The target is HypA from Bacillota, a nickel metallochaperone involved in hydrogenase maturation. The site in question combines one face of a helix with neighbouring strands and loops, offering hydrophobic side chains, a few charges and exposed backbone. The binder is a 114-residue nanobody.

Target sequence: MGVVIEIVQIADAKAKEEHARKAKRLVLQLGQLSALVPELVEACYPAAVTGTLLENAELKIEVIPANGLCLKCRRVFNAVEKEFRCPECGSEEWDLLSGKEIIIKEIQVW

Starting nanobody: QVQLVESGGGLVQVGGSLRLSCVVSGSLFEYGSIGWYRQAPGKRREMVADINSNGNTNYAGSVKGRFTISRDNAKKTSYLQMNNVKPEDTGVYYCRLRLLLEYWGQGTQVTVSS

Predicted starting complex, target first:
Amino acid sequence: MGVVIEIVQIADAKAKEEHARKAKRLVLQLGQLSALVPELVEACYPAAVTGTLLENAELKIEVIPANGLCLKCRRVFNAVEKEFRCPECGSEEWDLLSGKEIIIKEIQVW
Amino acid sequence: QVQLVESGGGLVQVGGSLRLSCVVSGSLFEYGSIGWYRQAPGKRREMVADINSNGNTNYAGSVKGRFTISRDNAKKTSYLQMNNVKPEDTGVYYCRLRLLLEYWGQGTQVTVSS
């Protein structure tokens, strides 16, 4: 709840800075390895937007894949799908390229 | 509200080392990108180092190999380790958090003396 409220408050503040009257849609991009899963965000969203410009705004969630770079063979792979090991060489030595970020991609307003 | 507080600045001799800290309030630290910037008197603020939420780092050419940026998400803190400091490293060092809005600290002075 607290993190979703903070996201909505940031979006509300941004919409107010742009002098919007009301928000129509909020588009979030959630990293596959972030602590925020889509189901939790969707469950908390109606309460979080109450009393803000985002009240009754549609929520759309896009998932950012957890891409890893193998440090041994340099293949790029989805770390979650491959259970955190390179599918080519089996190495557990890899760097995360994406998947922990949270982005408000778009606030569509009237 | 998000607030950033830098610490660890001070006087350091040429060739010495210093570690700066930036403590961030708020629950979204781990999702943001943290940057360190510096400004010498009469000059524009310039990027020194940054680290994004995925752990990828970037360095200004003038500090590469000498400075190291890191973050500790549990402590909501970023560190800038400054090694082999030079007179040109003198300035006010600022921490920046970028998530959706841009947040800056008040800065901490670093003075390199010979």

All structures here are models, and every verdict on binding is a prediction drawn from them, not a measurement. Numbering runs sequentially along each chain and follows no antibody scheme. Mutated residues always belong to the nanobody, and the residues they touch belong to the target. The starting design, which cannot be placed reliably on HypA, is the current lead at the outset.

The first trial changes Tyr31 to Arg in CDR1, with no dependable contacts to go on. It ranks worse. The pose remains uncertain, so the structure offers no explanation.

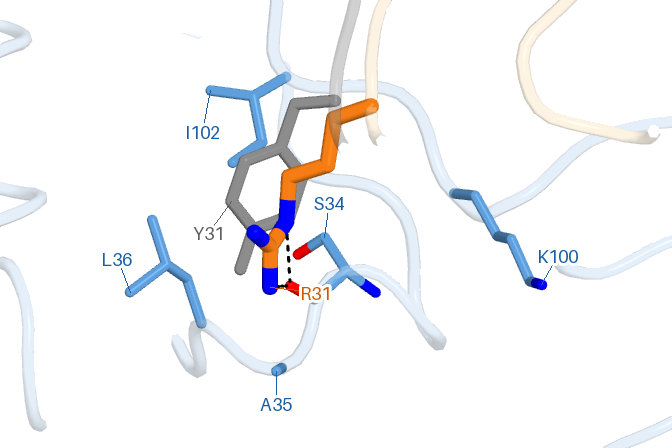
Tyr31 to Arg near target Ser34, Lys100 and Ile102, with the old side chain gray, the new one orange and target residues blue. Here and below, any dashes link polar atoms that lie close in one sampled model; the description keeps to bonds found in a majority of the models.

Next comes Leu100 to Val in CDR3, again at a residue whose partners are unclear. This is a poorer predicted binder. It too lacks a settled pose, and the starting design stays.

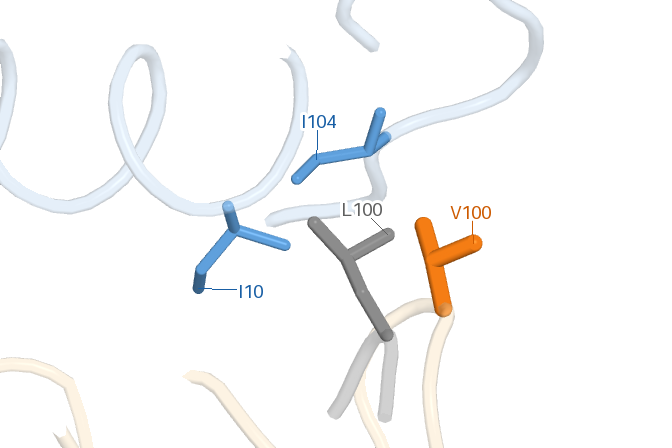
Leu100 to Val with target Ile10 and Ile104.

Trial 3 takes Ser27 to Asn, at a CDR1 position with no established contacts. The design ranks better and becomes the current lead. A defined pose now appears: Asn27 rests against Val3 and Glu6 of the target helix and hydrogen-bonds to Glu6 through both backbone and side chain. The amide probably reaches a partner that the shorter serine cannot hold well.

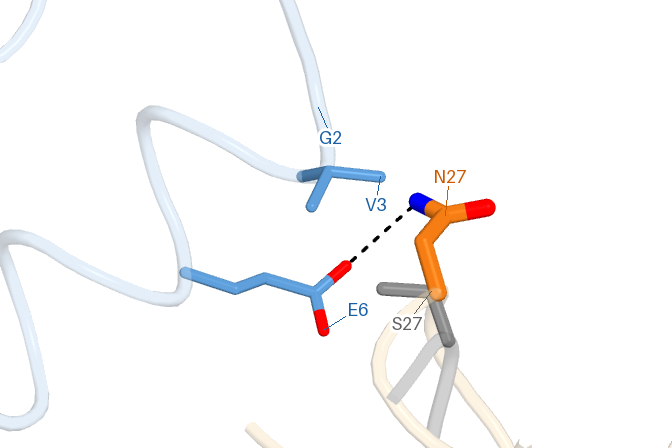
Ser27 to Asn with target Gly2, Val3 and Glu6.

Trial 4 pairs Leu99 to Gly with Tyr103 to Glu in CDR3. Both old residues graze the target's Ile10, and Leu99 also brushes Ile102. The pair is computed to be strongly favorable, and both are kept. Neither new residue makes a lasting contact, but the binder's Leu100 moves from the target's Ile10 and Lys14 to Ile102 and Ile103, while the binder's Leu28 leaves Ile10. Shedding marginal bulk may let the loop reseat, though the two mutations cannot be judged separately.

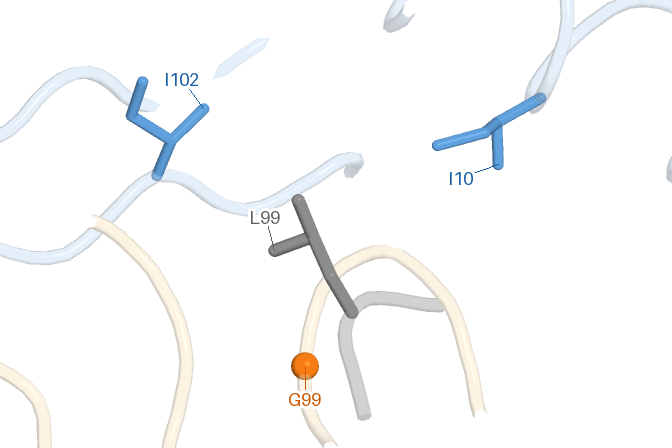
Leu99 to Gly with target Ile10 and Ile102.

Leu28 to Val then shortens a CDR1 side chain lying against the target's Glu6. The result is a better predicted binder and the new current lead. Valine keeps that contact, and the binder gains hydrogen bonds from Ser53 to the target's Glu101 backbone and from the Leu100 backbone to the target's Lys14. A more compact branch may let the whole nanobody sit more snugly.

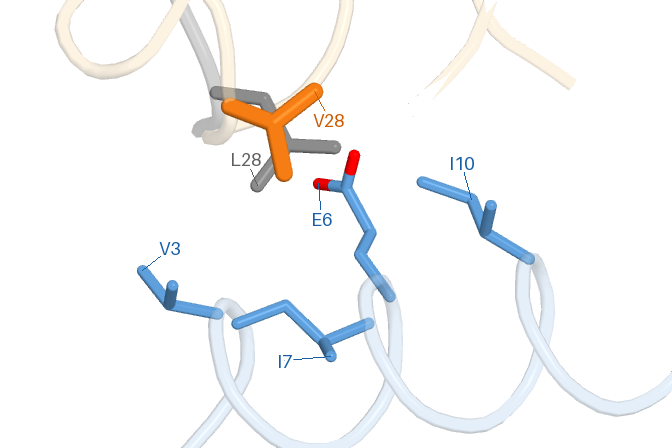
Leu28 to Val with target Val3, Glu6, Ile7 and Ile10.

Trial 6 combines Ser53 to Leu and Asn56 to Ile in CDR2. Ser53 sits against the target's Lys100 and Glu101, bonding to the latter's backbone, and Asn56 bonds to the backbone of Leu96. The variant ranks far worse, and its pose becomes unreliable. Two polar groups that served the target's backbone are gone, and either loss could be responsible.

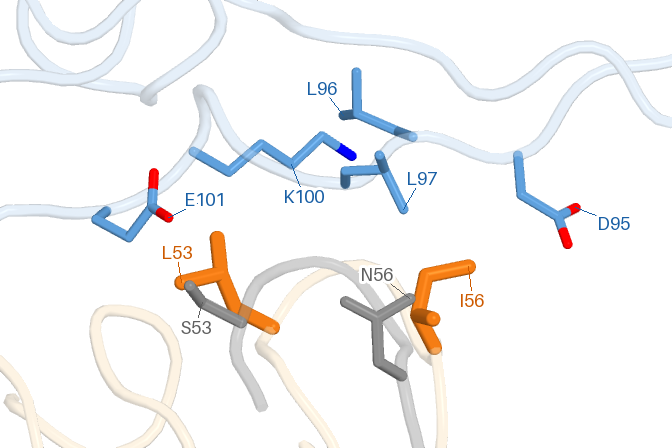
Ser53 to Leu and Asn56 to Ile with target Leu96, Leu97, Lys100 and Glu101.

In trial 7, Asn27 to Thr accompanies Tyr31 to His. Asn27 holds the target's Glu6 and touches Val3, while Tyr31 lies against Val3, Ser34 and Ile102. This is a much poorer predicted binder, with no trustworthy placement. Threonine has less reach and histidine less hydrophobic surface, so both may contribute.

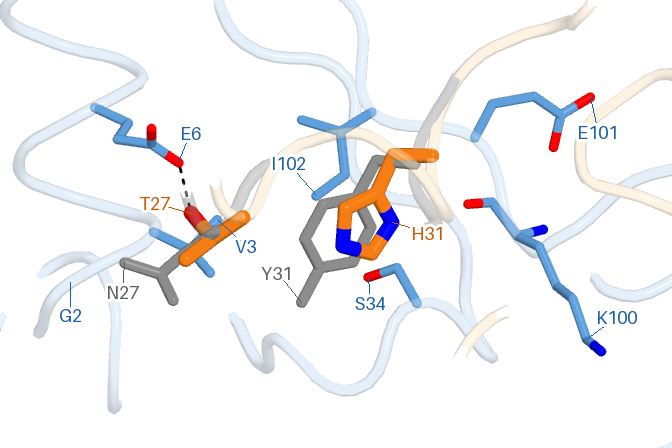
Asn27 to Thr and Tyr31 to His with target Val3, Glu6, Ser34 and Ile102.

Trial 8 makes Asn56 to Ile alone, at the residue bonded to the target's Leu96 backbone. The ranking is essentially unchanged, and the current lead keeps Asn56. Isoleucine leans on the target's Leu97 instead, and the binder's Asn27 loses touch with Val3. A hydrophobic contact apparently makes up for the hydrogen bond, which casts suspicion on Leu53 in trial 6.

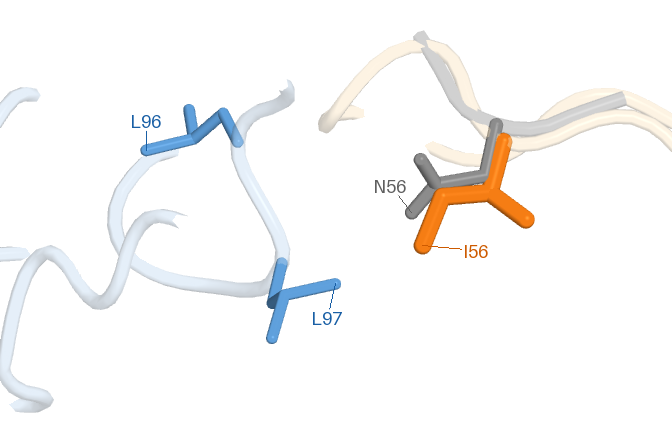
Asn56 to Ile with target Leu96 and Leu97.

Val28 to Tyr and Asn54 to Tyr follow together. Val28 touches the target's Glu6. Asn54, in CDR2, nestles against Leu96, Leu97 and Ser98, and hydrogen-bonds to the backbones of Leu97, Gly99 and Lys100 as well as to Glu101. The combination is computed to be very unfavorable, and no clear pose survives. Tyrosine is unlikely to reproduce that network, although crowding at position 28 could also matter.

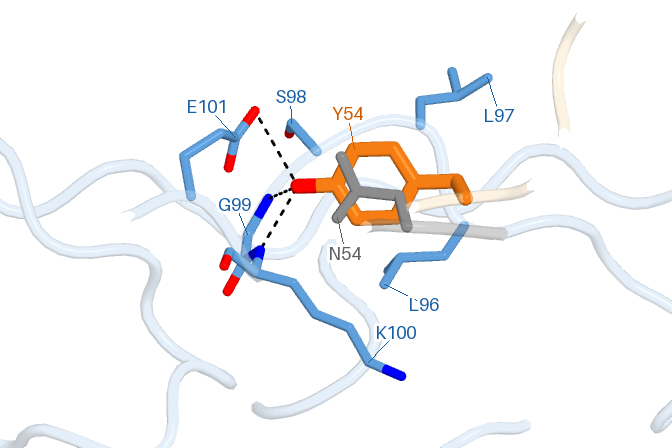
Asn54 to Tyr with the target stretch from Leu96 to Glu101.

Trial 10 makes Ser53 to Trp and Asn54 to Met, at the two neighbours that grip the target from Leu96 to Glu101. It ranks far worse, and the model cannot position it with confidence. Both replacements are larger and greasier, plausibly a poor match for a turn lined with backbone polar groups.

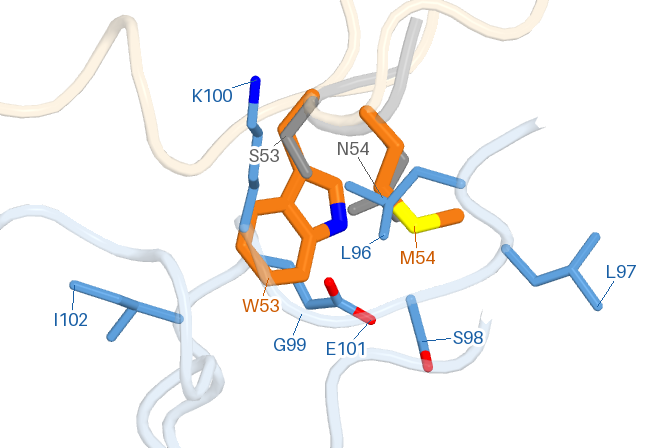
Ser53 to Trp and Asn54 to Met, laid onto the earlier design's pose, with target Leu96 through Ile102.

Trial 11 joins Tyr31 to Lys with Asn54 to Arg. The tyrosine covers the target's Val3, Ser34 and Ile102, and the asparagine bonds into the turn around Gly99. A much poorer predicted binder results, again without a dependable pose. The target's Glu101 is nearby, but long positive side chains seem unable to stand in for this ring and amide together.

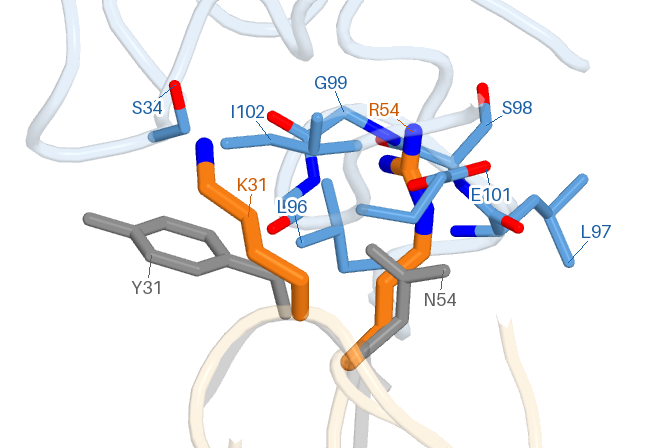
Tyr31 to Lys and Asn54 to Arg, laid onto the earlier design's pose, with target Ser34 and Leu96 through Ile102.

Ser53 to Leu is now made singly, at the serine tucked against the target's Lys100 and Glu101. On its own it ranks far worse, and the pose is lost. This is enough to account for trial 6. Leucine has no hydroxyl to offer the target's backbone and is probably too large for the space.

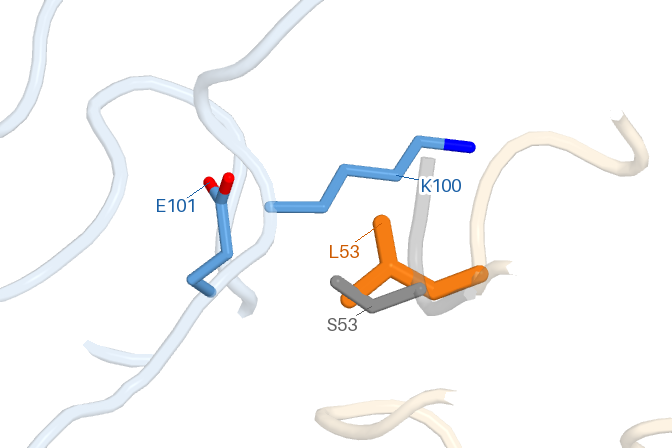
Ser53 to Leu with target Lys100 and Glu101.

Trial 13 changes Glu30 to Ser in CDR1, where the glutamate only skims the target's Ala35 and Lys100. The mutation is computed to be unfavorable. Serine still brushes Lys100, and the binder's Val28 gains a backbone hydrogen bond to the target's Glu6. The contacts do not explain the decline, though a lost attraction to the lysine might.

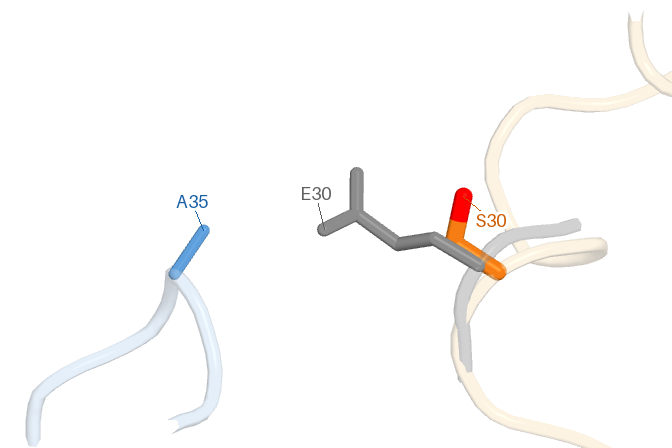
Glu30 to Ser with target Ala35.

In trial 14, Asn27 to Arg comes with Asn54 to His, replacing the amides bonded to the target's Glu6 and to the turn around Gly99. The design ranks far worse, although it keeps a pose. Arg27 touches the target's Gly2, Val3 and Glu6 but retains only the backbone bond to Glu6. His54 lies against Leu96, Leu97, Ser98 and Lys100 with none of the former hydrogen bonds. Elsewhere in the binder, Val28 gains a backbone bond to Glu6, and Ser53 loses its packing against Glu101. Mere contact appears to be no substitute for well-aimed hydrogen bonds, though the blame cannot be divided.

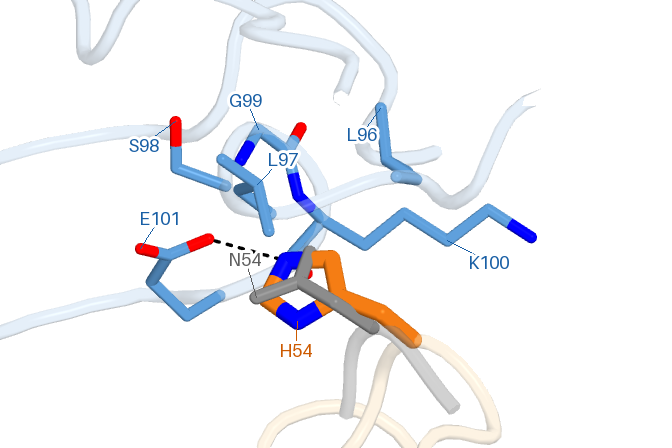
Asn54 to His with the target stretch from Leu96 to Glu101.

Tyr31 to Leu and Leu101 to Phe make up trial 15. Tyr31 meets the target's Val3, Ser34 and Ile102, and Leu101, in CDR3, rests on Ile10. Together they give a much poorer predicted binder that cannot be placed reliably. Both positions remain hydrophobic, so shape is a likely issue at one or both.

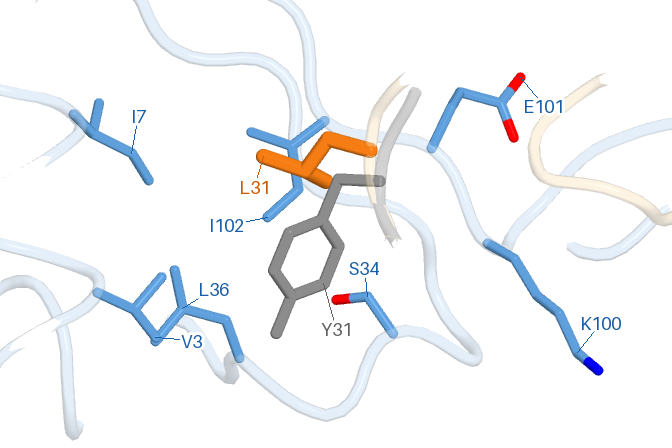
Tyr31 to Leu, laid onto the earlier design's pose, with target Val3, Ile7, Ser34 and Ile102.

Trial 16 takes Ser53 to Arg, again at the residue bonded to the target's Glu101 backbone. It is computed to be strongly unfavorable and leaves no defined pose. Arginine can donate hydrogen bonds and could pair with glutamate, yet it fares as leucine does, suggesting that small size matters here.

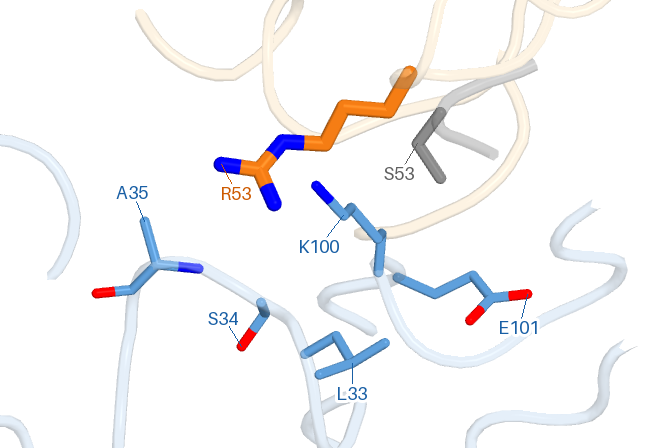
Ser53 to Arg with target Ser34, Ala35, Lys100 and Glu101.

Val28 to Ala trims the side chain that leans on the target's Glu6. This ranks far worse. Ala28 makes a backbone hydrogen bond to Glu6 but no longer fits its side chain against it. Since valine also outranks leucine, the position seems to need an intermediate volume.

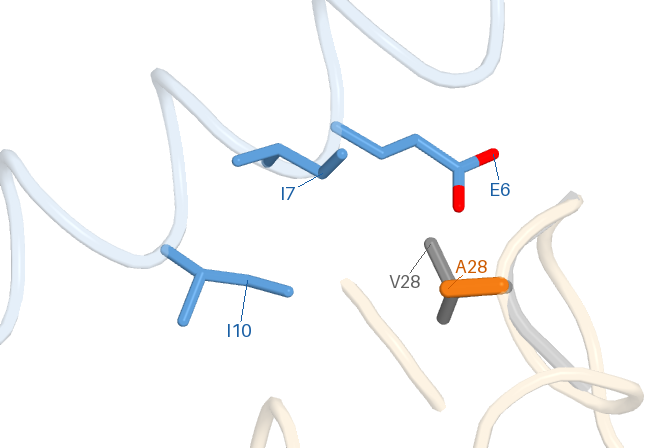
Val28 to Ala with target Glu6, Ile7 and Ile10.

Trial 18 isolates Tyr31 to Leu, replacing the ring that spans the target's Val3, Ser34 and Ile102. The variant is a much poorer predicted binder, with an uncertain pose. Phe101 is therefore not needed to explain trial 15. Hydrophobicity alone seems insufficient, perhaps because it takes a broad ring to bridge helix, loop and strand.

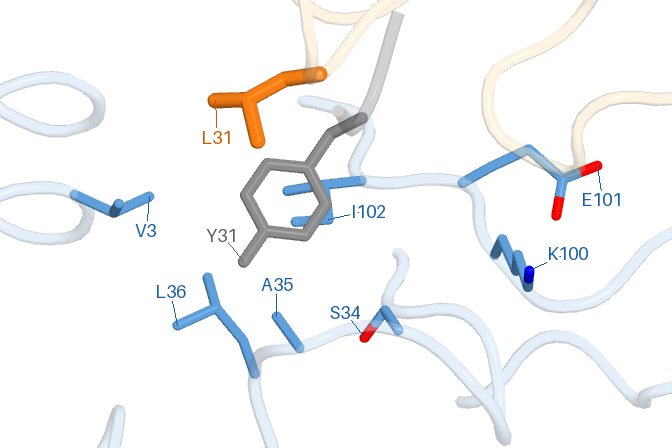
Tyr31 to Leu with target Val3, Ser34, Leu36 and Ile102.

Trial 19 combines Gly26 to Ala and Ile34 to Val in CDR1. Gly26 grazes the target's Glu6, and Ile34 has no lasting target contact. The pair ranks better, and both are carried forward. The new residues touch no more than the old ones, but the binder's Val28 gains a backbone hydrogen bond to Glu6, and Tyr31 forms a backbone-to-backbone bond with Ile102. The binder's Leu100 regains the target's Ile10 while giving up Ile103 and the bond to Lys14, and Asn27 leaves Val3. The benefit is probably indirect, through the shape of CDR1, and cannot be assigned to either mutation.

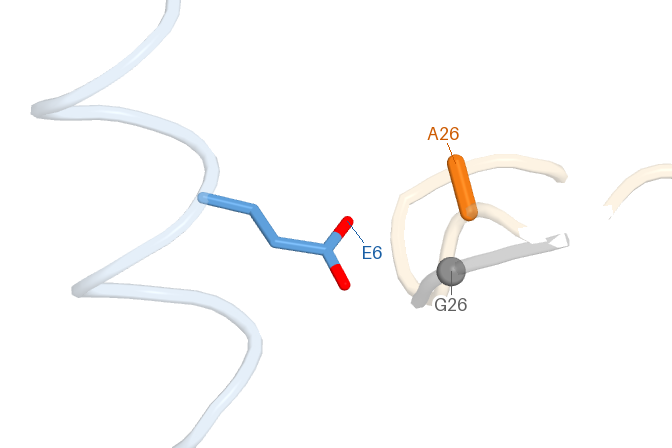
Gly26 to Ala with target Glu6.

That design is the best of the run. It carries Ala26, Asn27, Val28, Val34, Gly99 and Glu103, ranks far better than the start, and has a confidently modeled interface.

Final nanobody: QVQLVESGGGLVQVGGSLRLSCVVSANVFEYGSVGWYRQAPGKRREMVADINSNGNTNYAGSVKGRFTISRDNAKKTSYLQMNNVKPEDTGVYYCRLRGLLEEWGQGTQVTVSS

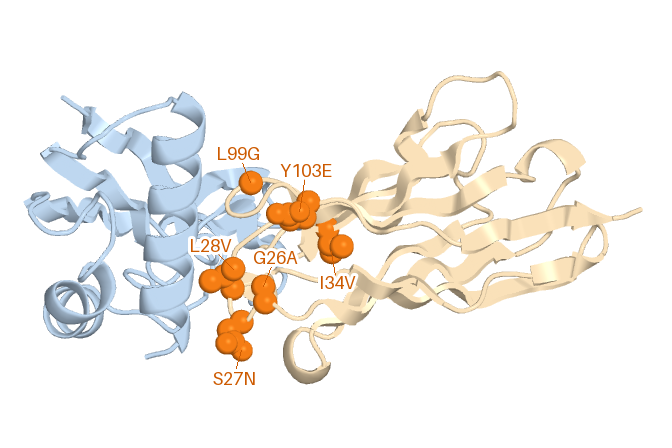
The final complex, with the target pale blue, the binder pale orange and side chains that differ from the start as orange spheres.

The predictions favor a binder that holds the target's helix and the turn around its Gly99 at once. In CDR1, they favor an amide at position 27 to bond with the target's Glu6, a compact branched side chain at 28, and tyrosine at 31 against Val3, Ser34 and Ile102, with Glu30 preferred over serine. In CDR2, they favor a small hydroxyl at 53 and asparagine at 54 to satisfy the target's exposed backbone, while 56 accepts either asparagine or isoleucine. In CDR3, Leu100 covers the target's Ile10, Ile102 and Ile104, and Leu101 adds to the contact with Ile10. The changes to avoid are bulk at 53, alanine at 28 and loss of the ring at 31. Replacing Asn54 also looks risky, since every variant that does so ranks far worse, although each carries a second mutation.